# Notebook: single swaps in a nanobody against a cyclotransferase

The target is gamma-L-glutamyl-butirosin B gamma-glutamyl cyclotransferase from Bacillota.

Target sequence: MTKKIFVYGSLMEDLFNHEKYLKGKVISRKYARTKGELYHLTKCGYPAMIEGTDYICGELIEVCDYENTLKELDAMEHFFGEGNPNNEYNRKIIKVQLLDNGKEELANAYIYNAKDMLELKQNNPYIKNGDWRSFLEKKKLQIKALA

Starting nanobody, the first reference: QVQLVESGGGLVQAGDSLRLSCAASGRGIGQSTFAWFRQAPGKEREFVAAIIWFADVTYYADSVRGRFTISKDNAKNTVNLRMNSLKSEDTAIYYCAATPYTDVDLIRPRESYSYWGQGTQVTVSS

Predicted structure:
């Protein structure tokens, strides 16, 4: 039995958490988008998706060993169960749209549990095009230019 | 949210080489800055070298430039310090540290680093 996950941050192909948690487990990977708003958490170094009307770019993945993989991802994302106020991210089923054919699918995704929405928006860069990979590449170029 | 464990310290003679390793685990490693600091007896903990992981940009203290090399290993999630041409002045406890900050003026101060290993002793005899 295969299950699908939408990833938009460090779990994307070739990014750090993909290597640790998903390498060798991905059966299929397709580019997709979903509606939301994306921030870079400057003090944490990883992104936060919240509900919204812009688009977030990511990958729809199907994995083997789904039960164990999801348990590891839940632990890494600090998802302790539905409705837990201490969750850092909430795992939810969302609708995503495949970029190659426009078809919509359901997937699990980790949605940031913002405790203070004003603090989130004031202290963290908004990623307007919803593309965290390109945000990192721009940041990398800026760092190299100053070095 | 980052855990760090150093290894590779030991007793060596002046002129020898030694390789320290820092095993990193946790979220945000790929978007973090990792550094080595050291503390000799009676001295403050001082900056040795740093690497901004995703950018592969490195910084060195003047006292070690040209002798020490900091690097990363993506497959093992380690930050390594290769120390060549060791001197007795290099004797210290070496600490691995991490910070989410990448600004150039935040790389060297120890106060920028939130995560620390427990340290590994390097002793260079003459």
């Amino acid at each position: 039995m295969t299950k699908k996950i939408f990833v938009y941050g460090s779990l994307m192909e070739d990014l750090f958490n993909h290597e640790k948690y998903l390498k060798g487990k991905v059966i299929s990977r397709k580019y997709a988008r979903t509606k939301g708003e994306l921030y870079h958490l400057t003090k944490c170094g990883y992104p936060a998706m919240i509900e919204g009307t812009d688009y977030i770019c990511g990958e729809l993945i199907e994995v083997c060993d789904y039960e164990n993989t999801l348990k590891e991802l839940d632990a890494m994302e600090h998802f302790f169960g539905e409705g837990n106020p201490n969750n850092e991210y909430n795992r939810k089923i969302i609708k995503v749209q495949l970029l190659d054919n426009g078809k919509e699918e359901l997937a699990n995704a980790y949605i940031y549990n913002a405790k203070d929405m004003l603090e989130l928006k004031q202290n963290n860069p908004y990623i307007k095009n919803g593309d965290w990979r390109s945000f990192l590449e721009k940041k990398k170029l800026q760092i190299k230019a100053l070095a | 949210q980052v855990q760090l464990v150093e290894s590779g310290g030991g007793l060596v003679q002046a002129g020898d080489s030694l390789r320290l390793s820092c095993a990193a685990s946790g979220r945000g490693i790929g978007q973090s800055t990792f550094a080595w600091f050291r503390q000799a007896p009676g001295k403050e903990r001082e900056f040795v070298a740093a690497i901004i992981w995703f950018a592969d940009v490195t910084y060195y203290a003047d006292s070690v430039r040209g002798r020490f090399t900091i690097s990363k290993d993506n497959a093992k999630n380690t930050v390594n310090l290769r120390m060549n041409s060791l001197k007795s002045e290099d004797t210290a406890i070496y600490y691995c540290a991490a910070t989410p900050y990448t600004d150039v003026d935040l790389i060297r101060p120890r106060e920028s680093y939130s995560y620390w290993g427990q340290g590994t002793q390097v002793t260079v005899s003459s």

No structure or binding strength here was measured; all of it is computed, and every effect on binding is a model's prediction. Residues are numbered sequentially along each chain as shown.

**Trial 1.** The swap is T102Y, in the binder's CDR3. T102 is a small residue that packs against I143 of the target. Y102 makes a poorer predicted binder than the reference, so T102 stays. The model gives no reliable placement for the new side chain, so its contacts can't be read. A possible reason is size: the tyrosine ring needs much more room than threonine.

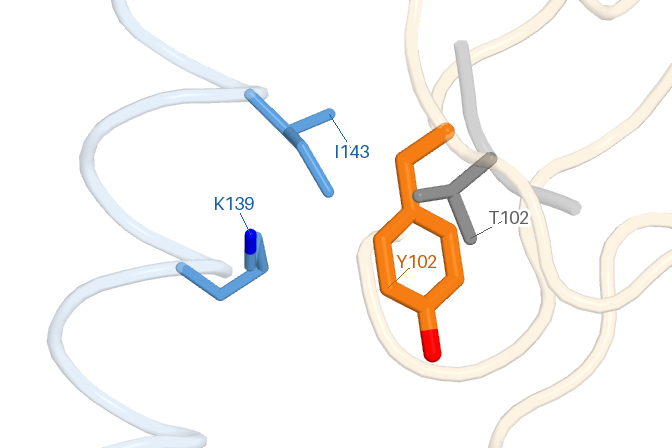
Close-up of T102Y, old side chain gray and new one orange, with target residues K139 and I143 in blue. Dashes in these pictures mark polar contacts in a single prediction; a bond that most other predictions lack is treated as absent in the text.

**Trial 2.** The swap is F54G, in CDR2. F54 lays its ring against K139, K140 and I143 of the target. Without it, predicted binding is far weaker, and the reference is unchanged. The pose of the variant is uncertain, but glycine has no side chain with which to replace those three contacts, which probably accounts for much of the loss.

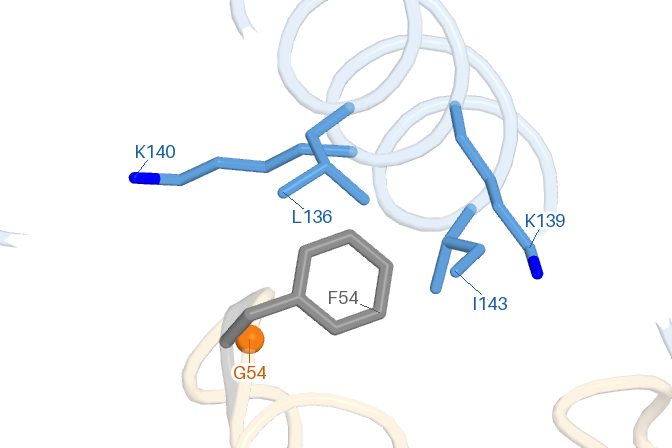
Close-up of F54G, the variant laid onto the earlier design's pose, with target residues L136, K139, K140 and I143.

**Trial 3.** The swap is I52F, also in CDR2. I52 packs on the target's I143, one aliphatic side chain against another. F52 is predicted to bind far worse, and I52 is kept. No trustworthy pose shows where the ring goes. Both residues are hydrophobic, so the likelier problem is the bulk or flat shape of phenylalanine.

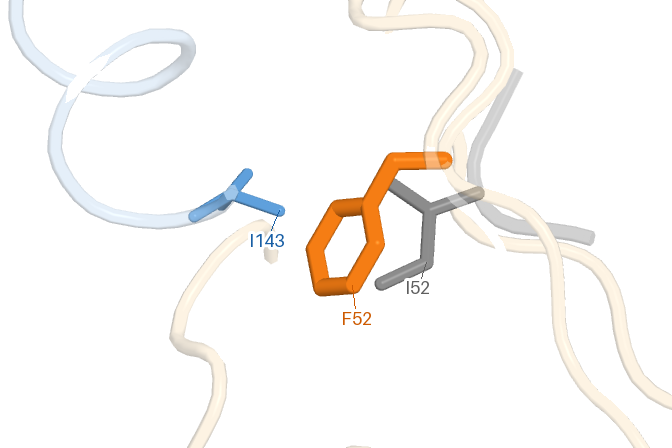
Close-up of I52F, with target residue I143.

**Trial 4.** The swap is I29Y, in CDR1. I29 packs on F16 of the target. The swap is predicted to weaken binding, and the reference stands. The modelled position of Y29 is too unsure to interpret. Tyrosine could in principle stack on F16, but it is larger than isoleucine and carries a polar hydroxyl, and either may count against it here.

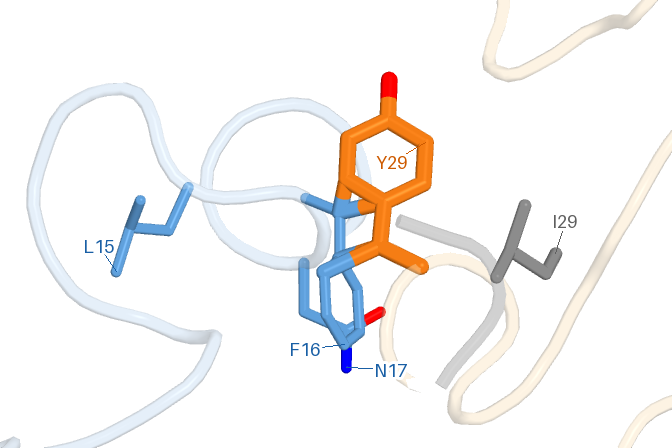
Close-up of I29Y, with target residues L15, F16 and N17.

**Trial 5.** The swap is Q31T, in CDR1. Q31 packs on G45, W132 and L136 of the target. T31 is a better predicted binder, and it is carried forward into the new reference. The shorter side chain still packs on all three residues and adds an H-bond to the backbone of G45. That extra polar contact, gained with no packing lost, is a plausible reason for the improvement.

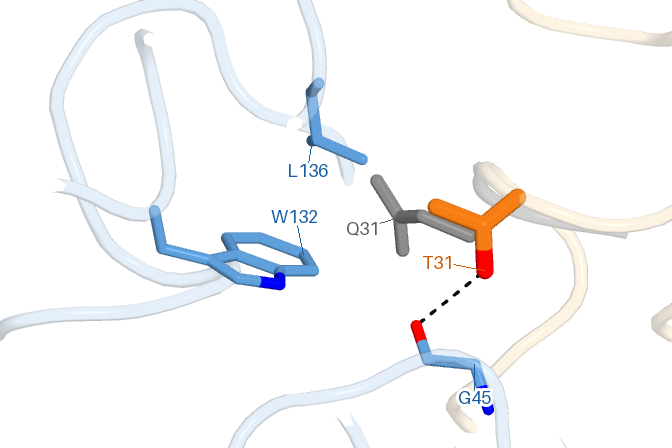
Close-up of Q31T, with target residues G45, W132 and L136.

**Trial 6.** The swap is G30W, next to T31 in CDR1. G30 makes only slight contact with the target's F16. Predicted binding is essentially level with the reference, so G30 is retained. W30 packs on L15, F16 and L136, but elsewhere R27 loses its H-bond to Y46 and T31 loses its packing on L136. The new hydrophobic contact may simply be offset by those losses.

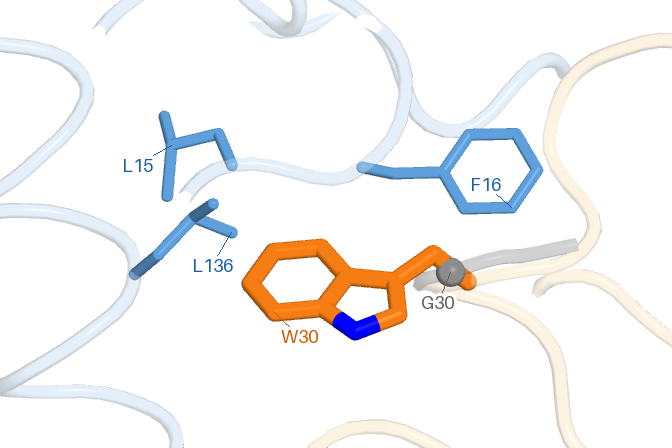
Close-up of G30W, with target residues L15, F16 and L136.

**Trial 7.** The swap is I29P, returning to the CDR1 position that packs on the target's F16. P29 is predicted to bind far worse than the reference, which keeps I29. Again the model offers no dependable pose. Proline is smaller than isoleucine and stiffens the backbone, so it may both reach F16 less well and disturb the loop.

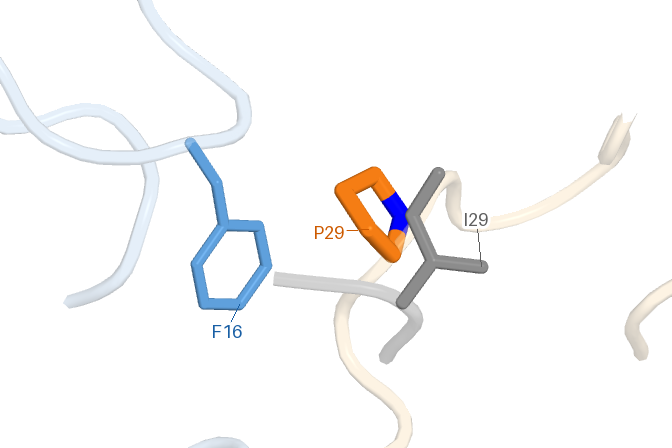
Close-up of I29P, with target residue F16.

**Trial 8.** The swap is Y59M, at the far end of CDR2. Y59 only grazes A147 of the target. Even so, M59 is a poorer predicted binder, and Y59 stays. The methionine makes no lasting contact with the target. Elsewhere R27 gains packing on Y89 and T31 on F16, while I29 loses its packing on F16. These mixed changes don't clearly explain the result.

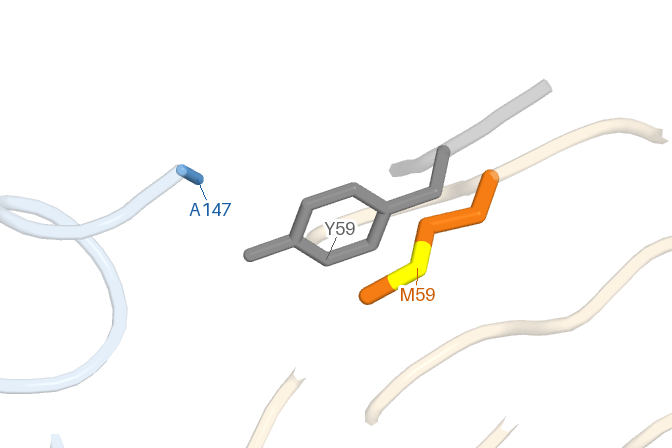
Close-up of Y59M, with target residue A147.

**Trial 9.** The swap is G28A, in CDR1 between R27 and I29. G28 has only a faint contact with C44 of the target. With A28, predicted binding is stronger, and the swap joins Q31T in the reference. A28 lightly touches F16, C44 and Y46. T31 now packs on F16, but I29 no longer does, and R27 loses its salt bridge with E77. The contacts point both ways; the added methyl may help by filling a little space.

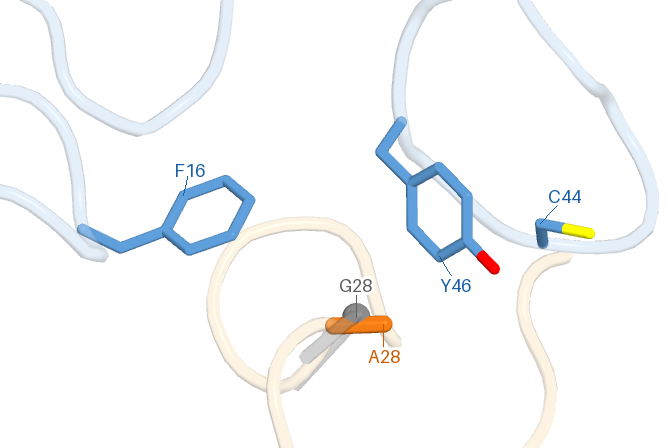
Close-up of G28A, with target residues F16, C44 and Y46.

**Trial 10.** The swap is F54L, back at the CDR2 position that packs on K139, K140 and I143 of the target. L54 is predicted to bind better than F54 and is carried forward. It keeps its packing on K139 and K140 but gives up I143. Nearby, A55 gains packing on K144, while T102 loses K139. Leucine may be a more compact hydrophobic partner for the carbon chains of the lysines, though the contact changes alone don't prove it.

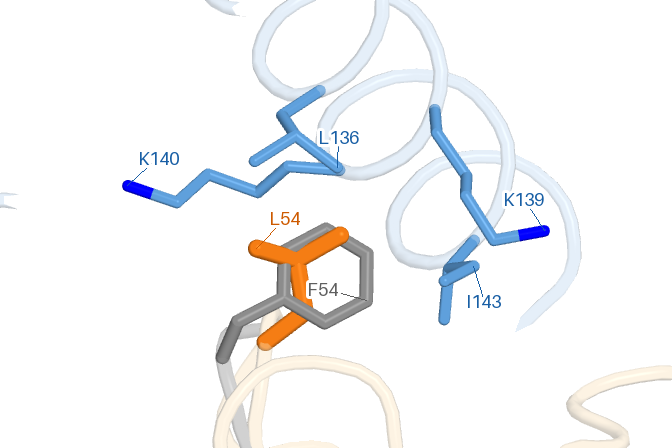
Close-up of F54L, with target residues L136, K139, K140 and I143.

**Trial 11.** The swap is R27F, in CDR1. In the reference, the side chain of R27 forms a salt bridge with the target's E88, H-bonds to Y46, H78 and the backbone of M76, and packs on Y46, M76 and H78; its backbone H-bonds to N17. F27 is predicted to weaken binding, and R27 remains. The backbone H-bond survives, and the ring packs on N17, Y46 and M76, while A28 gains packing on G45. What is missing is the positive charge opposite E88, along with the side-chain H-bonds, and that probably costs more than the packing returns.

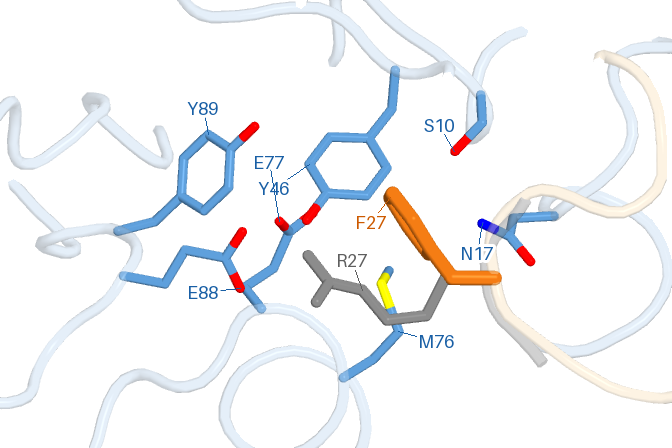
Close-up of R27F, with target residues S10, N17, Y46, M76, E77, E88 and Y89.

**Trial 12.** The swap is R27I, replacing the same arginine and its charged, H-bonded and packing contacts with the target. I27 also gives a poorer predicted binder, so the reference holds. The isoleucine keeps no steady contact with the target. A28 gains packing on F16 and G45, and I29 on F16, but V57 loses K144. As with phenylalanine, an uncharged side chain can't replace the salt bridge to E88.

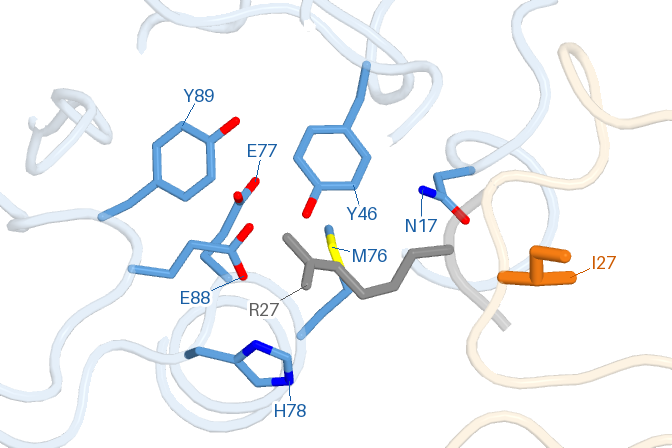
Close-up of R27I, with target residues N17, Y46, M76, E77, H78, E88 and Y89.

**Trial 13.** The swap is L54Q, in CDR2. L54 packs on K139 and K140 of the target. Q54 is predicted to bind far worse, and L54 is kept. The glutamine packs on I143 instead and loses both lysines. Its polar amide is probably a poor match for a spot where leucine and phenylalanine both do better.

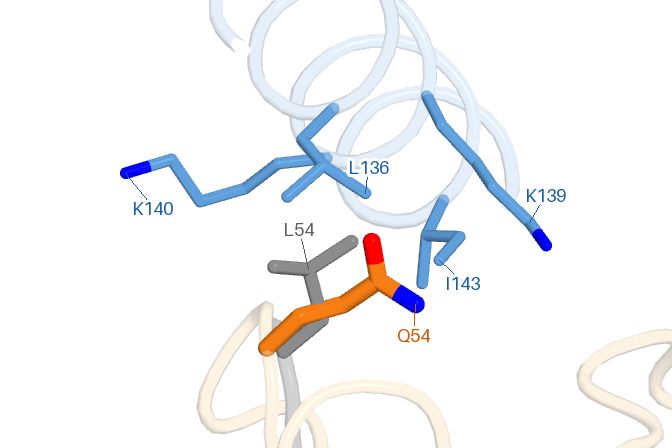
Close-up of L54Q, with target residues L136, K139, K140 and I143.

**Trial 14.** The swap is A55M, beside L54 in CDR2. A55 is small, yet it packs on K140, I143 and K144 of the target. The longer side chain makes predicted binding far weaker, and A55 stays. The model can't place M55 with confidence. Since alanine already touches three target residues, there may be little room for anything larger.

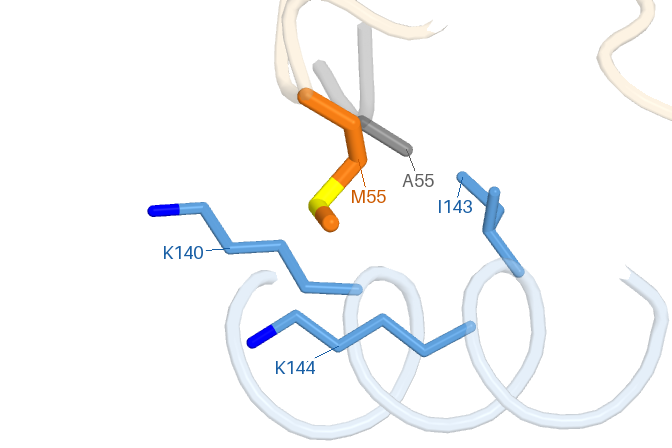
Close-up of A55M, with target residues K140, I143 and K144.

**Trial 15.** The swap is T31W, in CDR1. T31 packs on F16, G45 and W132 of the target and H-bonds to the backbone of G45. W31 is predicted to bind far worse, leaving T31 in the reference. The tryptophan packs on H40, G45, F135, L136 and K139, but the H-bond is gone, as is the packing on F16 and W132; V57 also loses K144. More contact doesn't mean better predicted binding here, perhaps because so large a side chain displaces a compact, well-matched one.

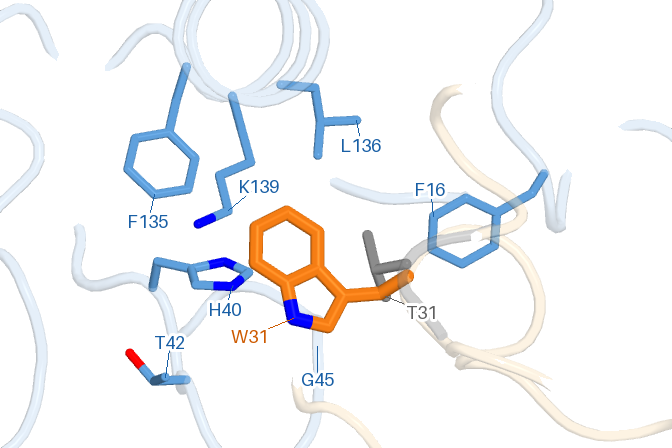
Close-up of T31W, with target residues F16, H40, T42, G45, F135, L136 and K139.

**Trial 16.** The swap is G26S, at the start of CDR1. G26 barely reaches N17 of the target. S26 is a better predicted binder and enters the reference. Its own contact with N17 is as faint as before. Elsewhere A28 gains packing on G45 and I29 on F16, while T31 loses W132. Any benefit is therefore likely to be indirect, through the rest of the loop, but the contacts don't settle it.

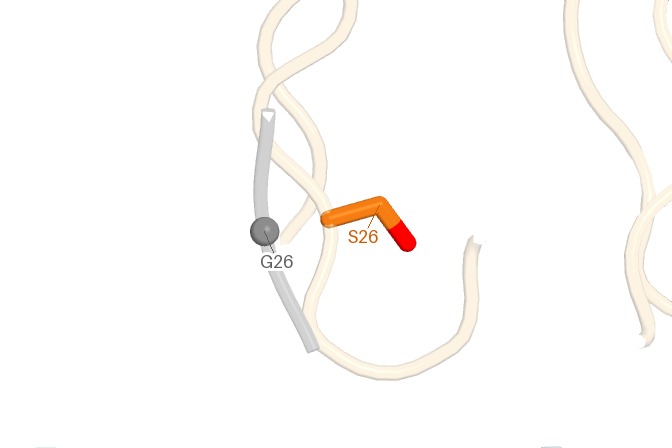
Close-up of G26S, with no target residue close enough to be drawn.

The overall best is the last reference, which carries Q31T, G28A, F54L and G26S. It is predicted to bind far better than the starting design.

Final nanobody: QVQLVESGGGLVQAGDSLRLSCAASSRAIGTSTFAWFRQAPGKEREFVAAIIWLADVTYYADSVRGRFTISKDNAKNTVNLRMNSLKSEDTAIYYCAATPYTDVDLIRPRESYSYWGQGTQVTVSS

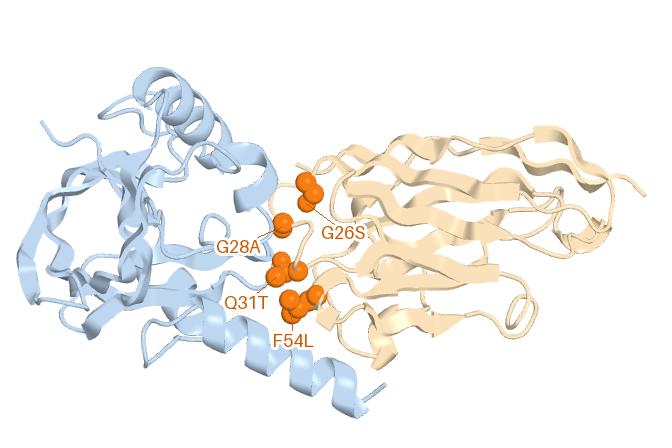
The whole final complex, target pale blue and binder pale orange, with the side chains that differ from the start as orange spheres.

**What this target wants from a binder.** The predictions favor an arginine at position 27, where it can pair with the target's E88 and H-bond around Y46 and M76; neither hydrophobic replacement makes up for it. Position 31 favors a small side chain that can H-bond to the backbone of G45: threonine beats glutamine, and tryptophan fares badly. Position 29 favors isoleucine against F16, over tyrosine or proline.

In CDR2, position 54 needs a hydrophobic side chain over K139 and K140, with leucine ahead of phenylalanine and both glycine and glutamine to be avoided. Isoleucine at 52 and alanine at 55 sit close to I143, and the one larger side chain tried at each is strongly disfavored. Threonine at 102 is likewise preferred to tyrosine. Y59 is worth keeping over methionine, though its contacts don't say why.

Small additions at 26 and 28 are favored despite their faint contacts, for reasons that remain uncertain. The broad caution is against adding bulk for its own sake: at position 30 it brings no predicted gain, and at 31, 52 and 55 it goes with a large predicted loss.